The target was a phospholipase from Actinomycetes: MTEHHHHYGTSEPGSVILELGEGIGALVLDAPPDLAGQEIEISPSEGGPRTHSMVRERHTGVRTVYAAVYPVLAAGDYVVWRQDGSQAGQVTIRGGQASRFRWPEVTPAGLA

The starting binder was a nanobody (VHH) of 117 residues: QVQLVESGGGLVQAGDSLRLSCAASGRPLRFLMVGWFRQAPGKERERVASILVQLDVIDYADSVKGRFTISRDNAKRTLYLQMNTLKPEDTAVYYCAAIRGSTGTYWGQGTQVTVSS

Modelled complex:
């Protein structure tokens, strides 16, 4: 999709491919278990196509969590979308960093 | 400078297993992601398996989930890809990659995996 790259794929082994612009980051989107198996869409805040990742059970050492992972994102600001099309929130992706977004929880009515 | 060297490729039959290794040498840099990519003739390079290094989060492409396992040995500076139940569709040149994200990406030279029926 992007047209930001030069100097890639054509050189000797071990070649470095430089990303133009603000770099590449990743997003780990933490979700409640009831979203497992659902695709969560995100898109650049300034506009552009949506991308998605599925919420999956993941093991991080001794813990089990549910998360969607976007391992390669152009740096920038993103909107995280709910299934009904409303915004769940926003997150900034910085080059060289894995950012986290916690799915907003609904406050339970009364004591559960 | 960082140099990545893949090994372990070869010709195998469908259903076989193969283990790829990727040894890193040079400066001990911190990376955003390390992973395996593959490219079949006439196709774009695709991500197969990756580890977000700082969070230790592993992710697989749907086409290999359940069959391939990525792992690493930090003391040996080595990344592995265990490939089980290989299919002809897995035939490709496999590359390891280390992505800085703030600067460029380091790639190995690639190792050929060919799976015959």
């Amino acid at each position: 999709m992007t047209e930001h790259h030069h100097h890639y794929g054509t050189s000797e082994p071990g070649s470095v491919i430089l990303e133009l612009g603000e770099g590449i980051g990743a997003l780990v989107l933490d979700a409640p278990p009831d979203l497992a198996g659902q695709e969560i869409e995100i898109s650049p805040s300034e506009g552009g196509p949506r991308t998605h990742s599925m919420v999956r059970e993941r093991h991080t050492g001794v813990r089990t969590v549910y998360a969607a992972v976007y391992p390669v994102l152009a740096a920038g600001d993103y909107v995280v979308w709910r299934q009904d099309g409303s915004q769940a929130g926003q997150v900034t992706i910085r080059g060289g960093q894995a950012s986290r977004f916690r799915w907003p929880e609904v406050t339970p009515a009364g004591l559960a | 400078q960082v140099q990545l060297v893949e090994s372990g490729g070869g010709l195998v039959q469908a259903g076989d297993s193969l283990r790829l290794s990727c040894a890193a040498s040079g400066r001990p840099l911190r990376f955003l992601m390390v992973g395996w990519f593959r490219q079949a003739p006439g196709k774009e390079r695709e991500r197969v398996a990756s580890i977000l290094v700082q969070l230790d989060v592993i992710d697989y492409a749907d086409s290999v989930k359940g069959r391939f396992t990525i792992s690493r040995d930090n003391a040996k500076r080595t990344l592995y890809l265990q490939m089980n139940t290989l299919k002809p569709e897995d035939t490709a040149v496999y590359y390891c990659a280390a992505i800085r994200g703030s600067t460029g990406t380091y790639w190995g030279q690639g190792t050929q995996v060919t799976v015959s029926s």

The site combined nonpolar side chains, a glycine-rich pair of loops and two arginines. Binder L32 lay against target G25 and G96–A98, while binder L52 and V57 covered target A26 and V69. Binder D59 and D62 formed salt bridges with target R58 and R56, respectively, and CDR3 added backbone hydrogen bonds. Numbering runs sequentially along each chain and follows no antibody scheme.

All structures and outcomes here were computed, and none was checked by experiment. Each mutant was made from the template, the best binder up to that point, and compared with it.

The first mutation, G104N, replaced a CDR3 glycine that grazed target V16, I17 and L18. Predicted binding was reduced. The mutant could not be placed reliably on the target, so its contacts offered no explanation.

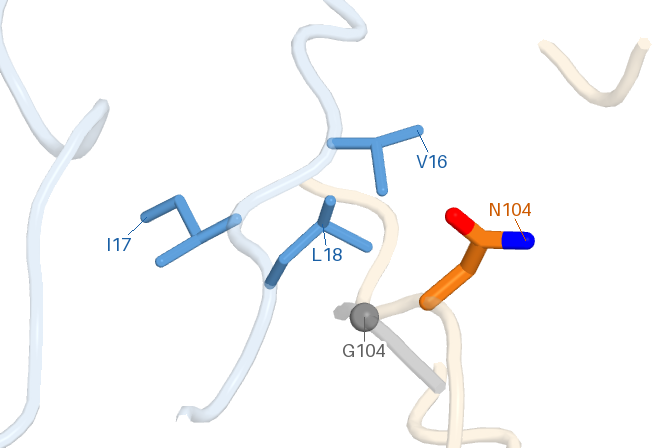
G104N laid onto the template's pose near target V16, I17 and L18, with the old residue gray, the new one orange and the target blue. Throughout, dashed lines are the polar contacts of just the one model drawn; a bond that most other predictions lack is treated as absent in the text.

L55Q changed a CDR2 leucine in light contact with target V28, A98 and R100. It gave a predicted gain and became the template. Q55 only brushed A98, while binder T105 lost its backbone hydrogen bond to target I17 and binder Y106 its packing against target V16. These contacts did not account for the gain.

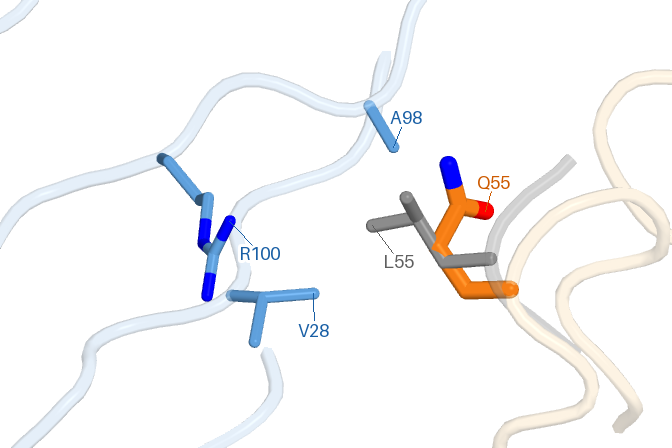
L55Q beside target V28, A98 and R100.

G101K put lysine in place of a CDR3 glycine whose backbone hydrogen-bonded to that of target I24. Predicted affinity fell sharply. No dependable binding mode emerged, perhaps because a long, charged side chain could not fit where the backbones met.

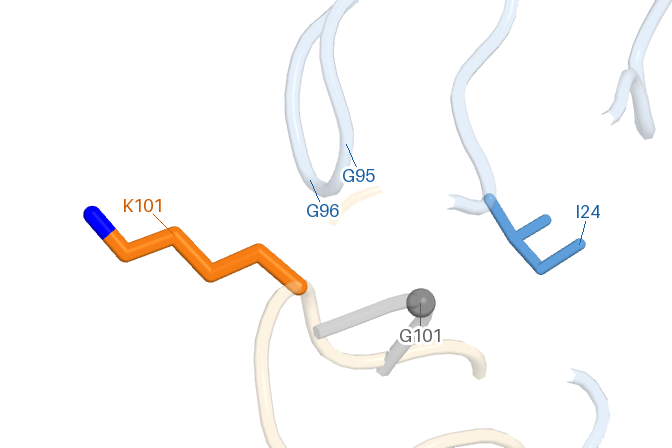
G101K beside target I24, G95 and G96.

G101S gave the same partner of target I24 a small, neutral side chain. The result was a large predicted loss, again with an uncertain pose. Lysine's length and charge were therefore unlikely to be the whole problem.

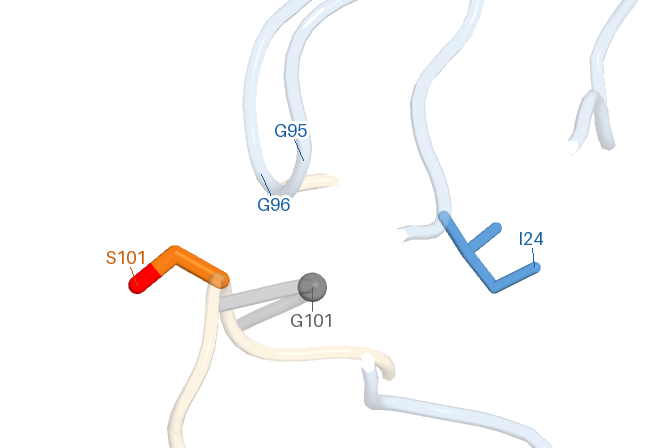
G101S with target I24, G95 and G96.

G101N replaced that hydrogen-bonded glycine with asparagine, which can adopt some backbone conformations typical of glycine. This mutant badly underperformed in silico and found no convincing placement. The position seemed to need glycine's small size or its flexibility.

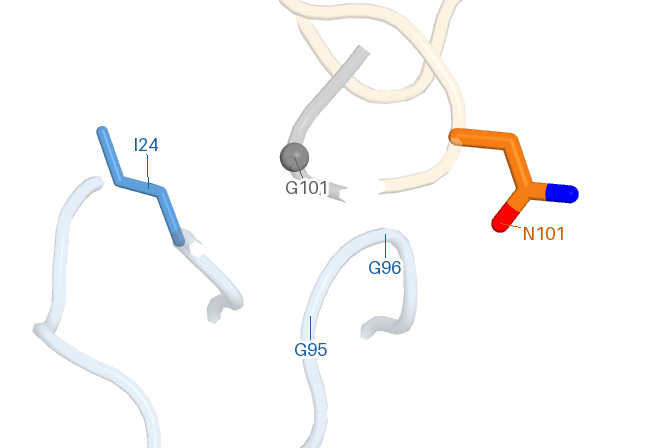
G101N laid onto the template's pose near target I24, G95 and G96.

S50Y, V57I and S102T came together. In CDR2, S50 had skimmed target P71 and V57 had rested on V69; in CDR3, S102 had just reached target G95 and G96. The mutant was predicted to bind far more tightly, and all three mutations were kept. Y50 lay against V69 and P71, I57 spanned V28 and V69, and T102 remained peripheral. Binder R47 lost its packing with P71, binder K65 its packing with R56, and binder I58 its backbone hydrogen bond to R58. Fuller coverage of the nonpolar patch probably outweighed these losses, although no single mutation was isolated.

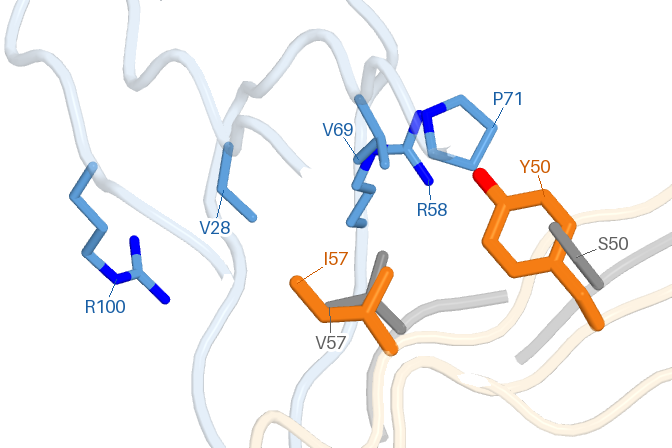
V57I and S50Y among target V28, R58, V69, P71 and R100.

On this template, G101L introduced a hydrophobic side chain at the backbone link to target I24. Predicted binding was greatly reduced, and the pose was unresolved. A nonpolar residue appeared to fit no better than the polar ones.

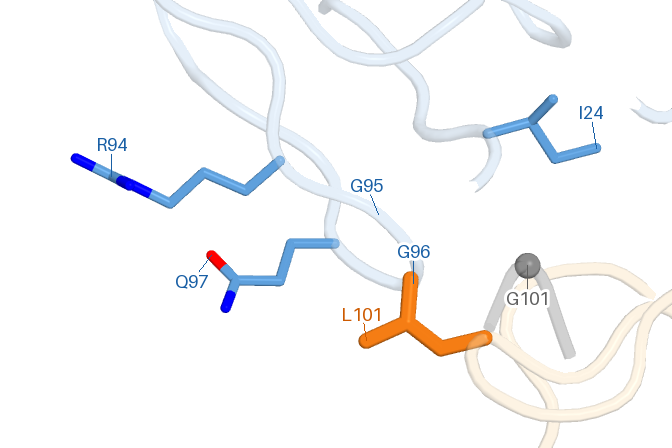
G101L laid onto the template's pose near target I24 and R94–Q97.

G101N was then made in the new background, where the glycine still bonded to target I24. Predicted affinity dropped steeply. This time a pose was obtained, in which N101 merely grazed I24 without the hydrogen bond, suggesting that a side chain disturbed the close approach of the backbones.

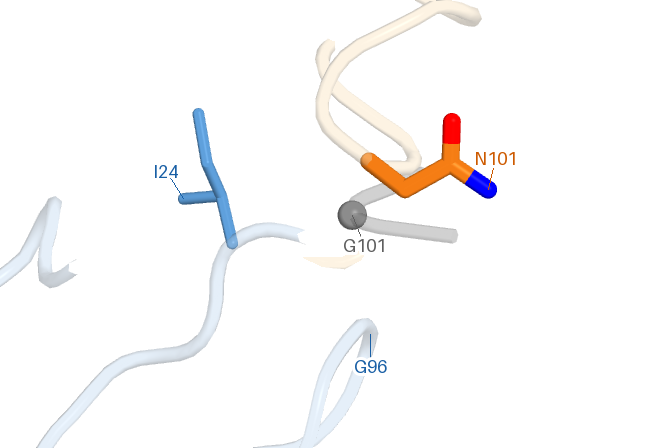
G101N beside target I24 and G96.

Y50F removed the hydroxyl from the tyrosine covering target V69 and P71. The mutant was predicted to bind more weakly. F50 kept no stable target contact, although binder M33 and R47 now leaned on P71 and binder I58 regained its bond to R58. The hydroxyl may have helped position the ring, though no hydrogen bond from it to the target was identified.

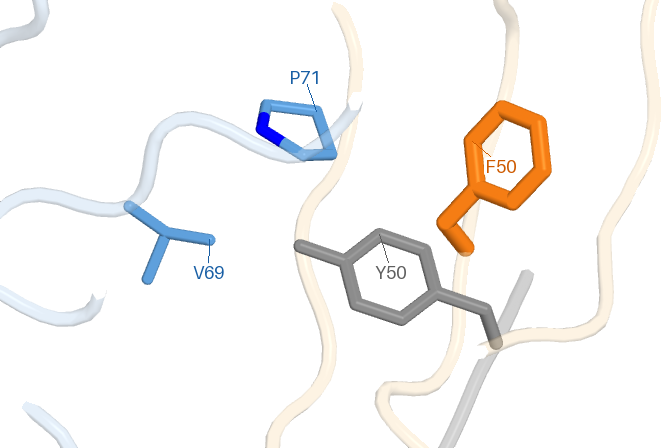
Y50F with target V69 and P71.

Y50F was next combined with D59E and G104D. In the template, Y50 covered target V69 and P71, D59 paired with R58, and G104 brushed L18. The combination brought a predicted loss. F50 retained only P71, which binder R47 also met, and D104 had no lasting partner. E59 bridged both R56 and R58 and lay against V69. The extra salt bridge thus did not ensure a gain, and Y50F alone might explain the loss.

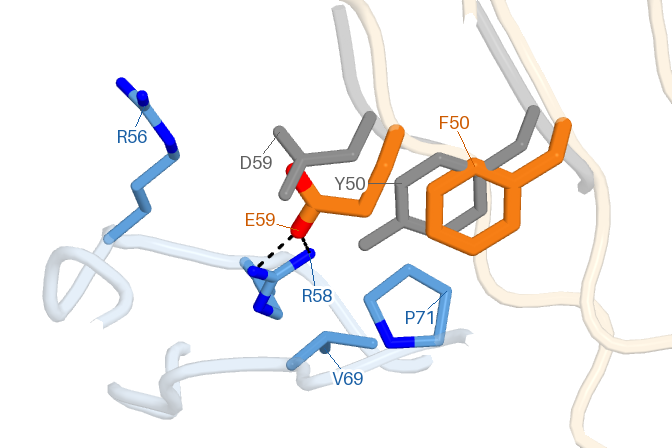
D59E and Y50F among target R56, R58, V69 and P71.

Y50K exchanged the ring over target V69 and P71 for a flexible cation. A large predicted loss followed, with no trustworthy pose. Lysine probably suited neither this nonpolar surface nor the target arginines nearby.

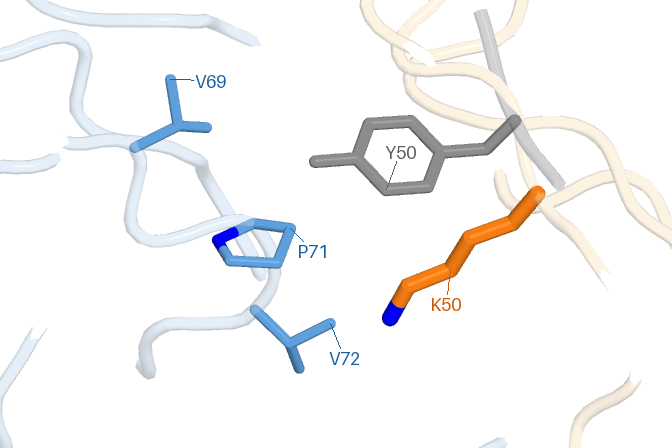
Y50K beside target V69, P71 and V72.

I57R placed arginine where isoleucine had rested on target V28 and V69. The mutant was predicted to bind far more weakly and could not be positioned with confidence. Burying a bulky, charged group against two valines was likely costly.

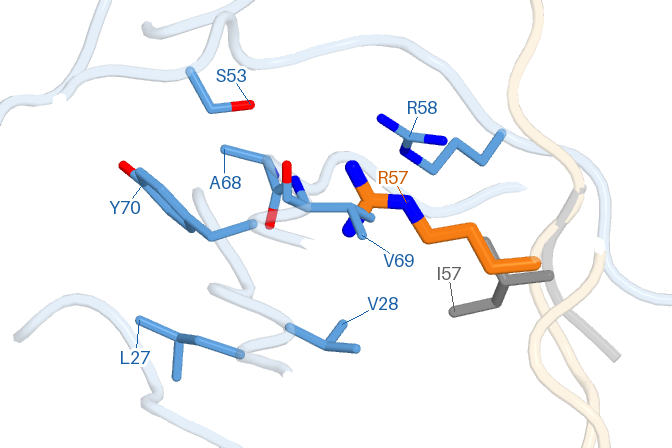
I57R laid onto the template's pose, with target residues including V28, R58 and V69.

Q55V replaced the glutamine that lightly touched target A98 and R100. Predicted affinity rose, and this mutant became the template. V55 settled against A98, neighboring Q54 gained hydrogen bonds to the backbone of target G96 and A98, and binder M33 met P71. Since leucine had fared worse than glutamine earlier, valine's compact, branched shape probably mattered more than hydrophobicity alone.

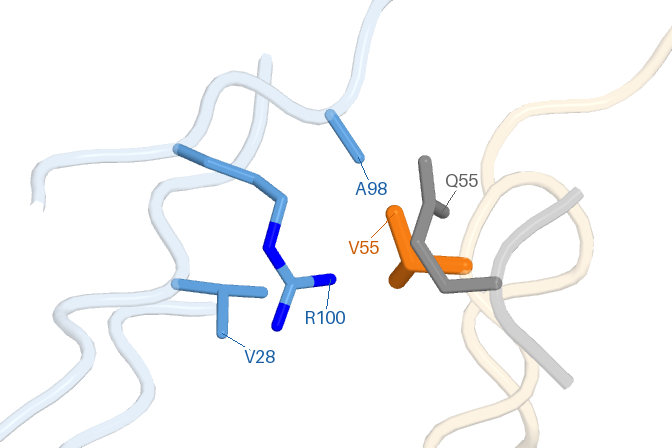
Q55V with target V28, A98 and R100.

Y50K and L52I together altered the residues lying on target P71 and A26, respectively. Predicted binding was severely reduced, leaving no reliable pose. Y50K had already caused a large loss by itself, so little could be inferred about L52I.

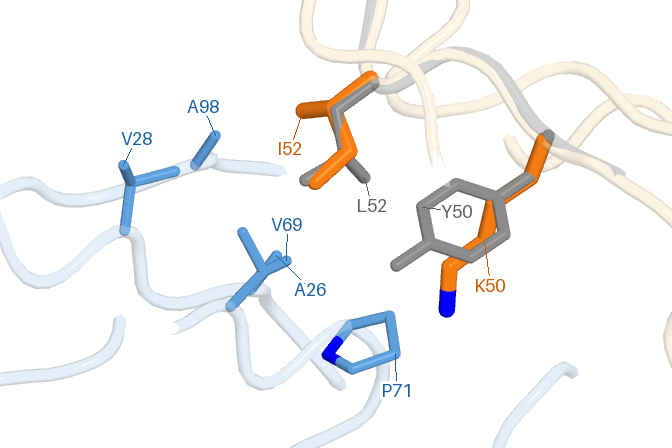
L52I and Y50K laid onto the template's pose near target A26, V28, V69, P71 and A98.

D56N and I57T changed an aspartate that skimmed target T60 and the isoleucine on V28 and V69. Predicted binding was essentially unchanged, and the template stayed. N56 had no persistent contact, and T57 only brushed target V28, R58, V69 and R100. Binder Y50 regained packing against V69, which may have offset the looser fit.

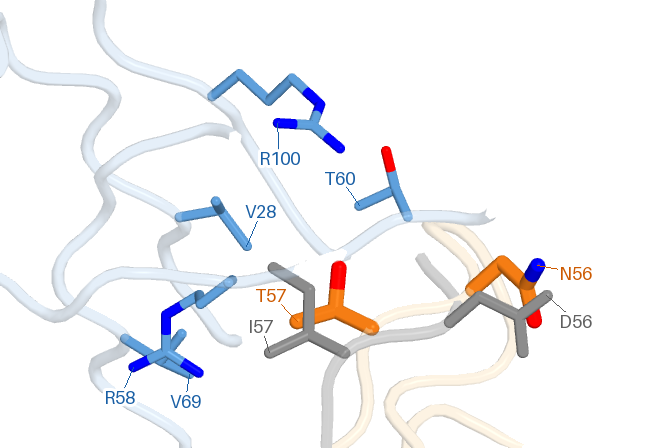
I57T and D56N among target V28, R58, T60, V69 and R100.

I57V and T105D shortened the side chain on target V28 and V69 and replaced a CDR3 threonine that grazed target Y8. The pair outperformed the template in silico and was carried forward. The pose shifted: V57 kept V28, D105 lay against Y8, and binder W107 lost its packing there. The gain may have come from this repositioning and could not be assigned to either mutation.

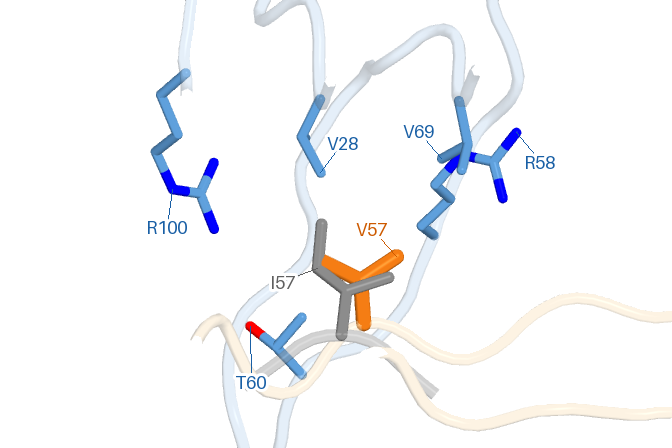
I57V among target V28, R58, T60, V69 and R100.

R100K and G104D both lay in CDR3, where binder R100 just reached target G96 and G104 had no consistent partner. Predicted affinity held about level, and neither mutation was kept. Although the pose moved, K100 still only brushed G96 and D104 remained unengaged, suggesting that both positions were peripheral in this template.

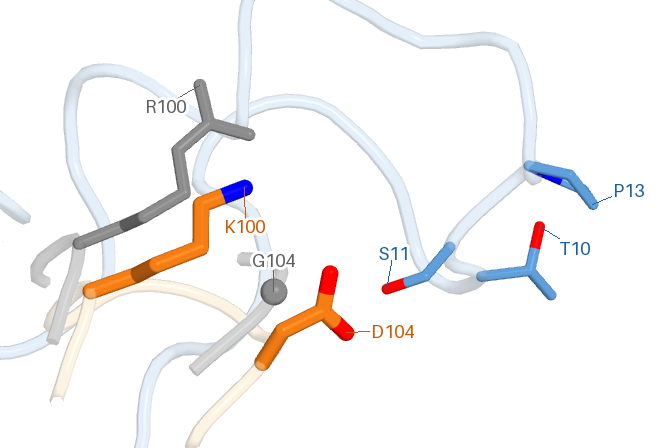
R100K and G104D with target T10, S11 and P13.

Q54S and D105V replaced the glutamine bonded to the backbone of target G96 and A98 and the aspartate against Y8. The mutant underperformed by a wide margin in silico. In a shifted pose, S54 only grazed A98 and V105 made no sustained contact. Serine was probably too short to supply glutamine's hydrogen bonds, but either mutation could have contributed.

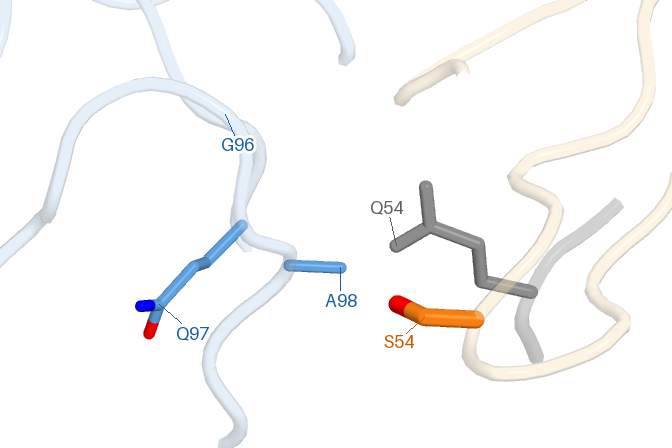
Q54S beside target G96, Q97 and A98.

The best design was therefore the template produced by I57V and T105D. It differed from the start by S50Y, L55V, S102T and T105D, had a confidently modelled interface, and was predicted to bind far more tightly.

Its sequence was: QVQLVESGGGLVQAGDSLRLSCAASGRPLRFLMVGWFRQAPGKERERVAYILVQVDVIDYADSVKGRFTISRDNAKRTLYLQMNTLKPEDTAVYYCAAIRGTTGDYWGQGTQVTVSS

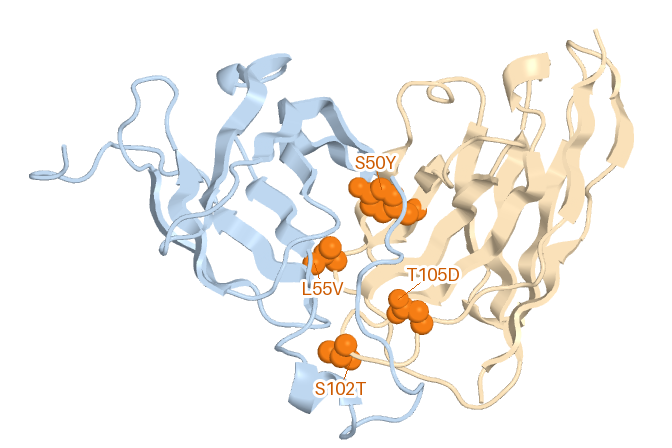
The final complex, with the target pale blue, the binder pale orange and side chains that differ from the start as orange spheres.

Overall, the predictions favored a binder that covered the target's nonpolar patch with CDR2: tyrosine at 50 over V69 and P71, compact valine at 55 against A98, and a modest, uncharged residue such as valine or isoleucine at 57 by V28. They also favored hydrogen bonds to the target backbone, from glycine at 101 to I24 and probably from glutamine at 54 to G96 and A98. Binder T102 and D105 met target G95 and Y8, though neither was tested alone. Nonpolar L32, M33 and L52 and the acidic D59 and D62, facing the target arginines, completed the modelled interface without their individual value being established. The changes to avoid, by these predictions, were a side chain at 101, a positive charge at 50 or 57, removal of the Y50 hydroxyl, and Q54S together with D105V.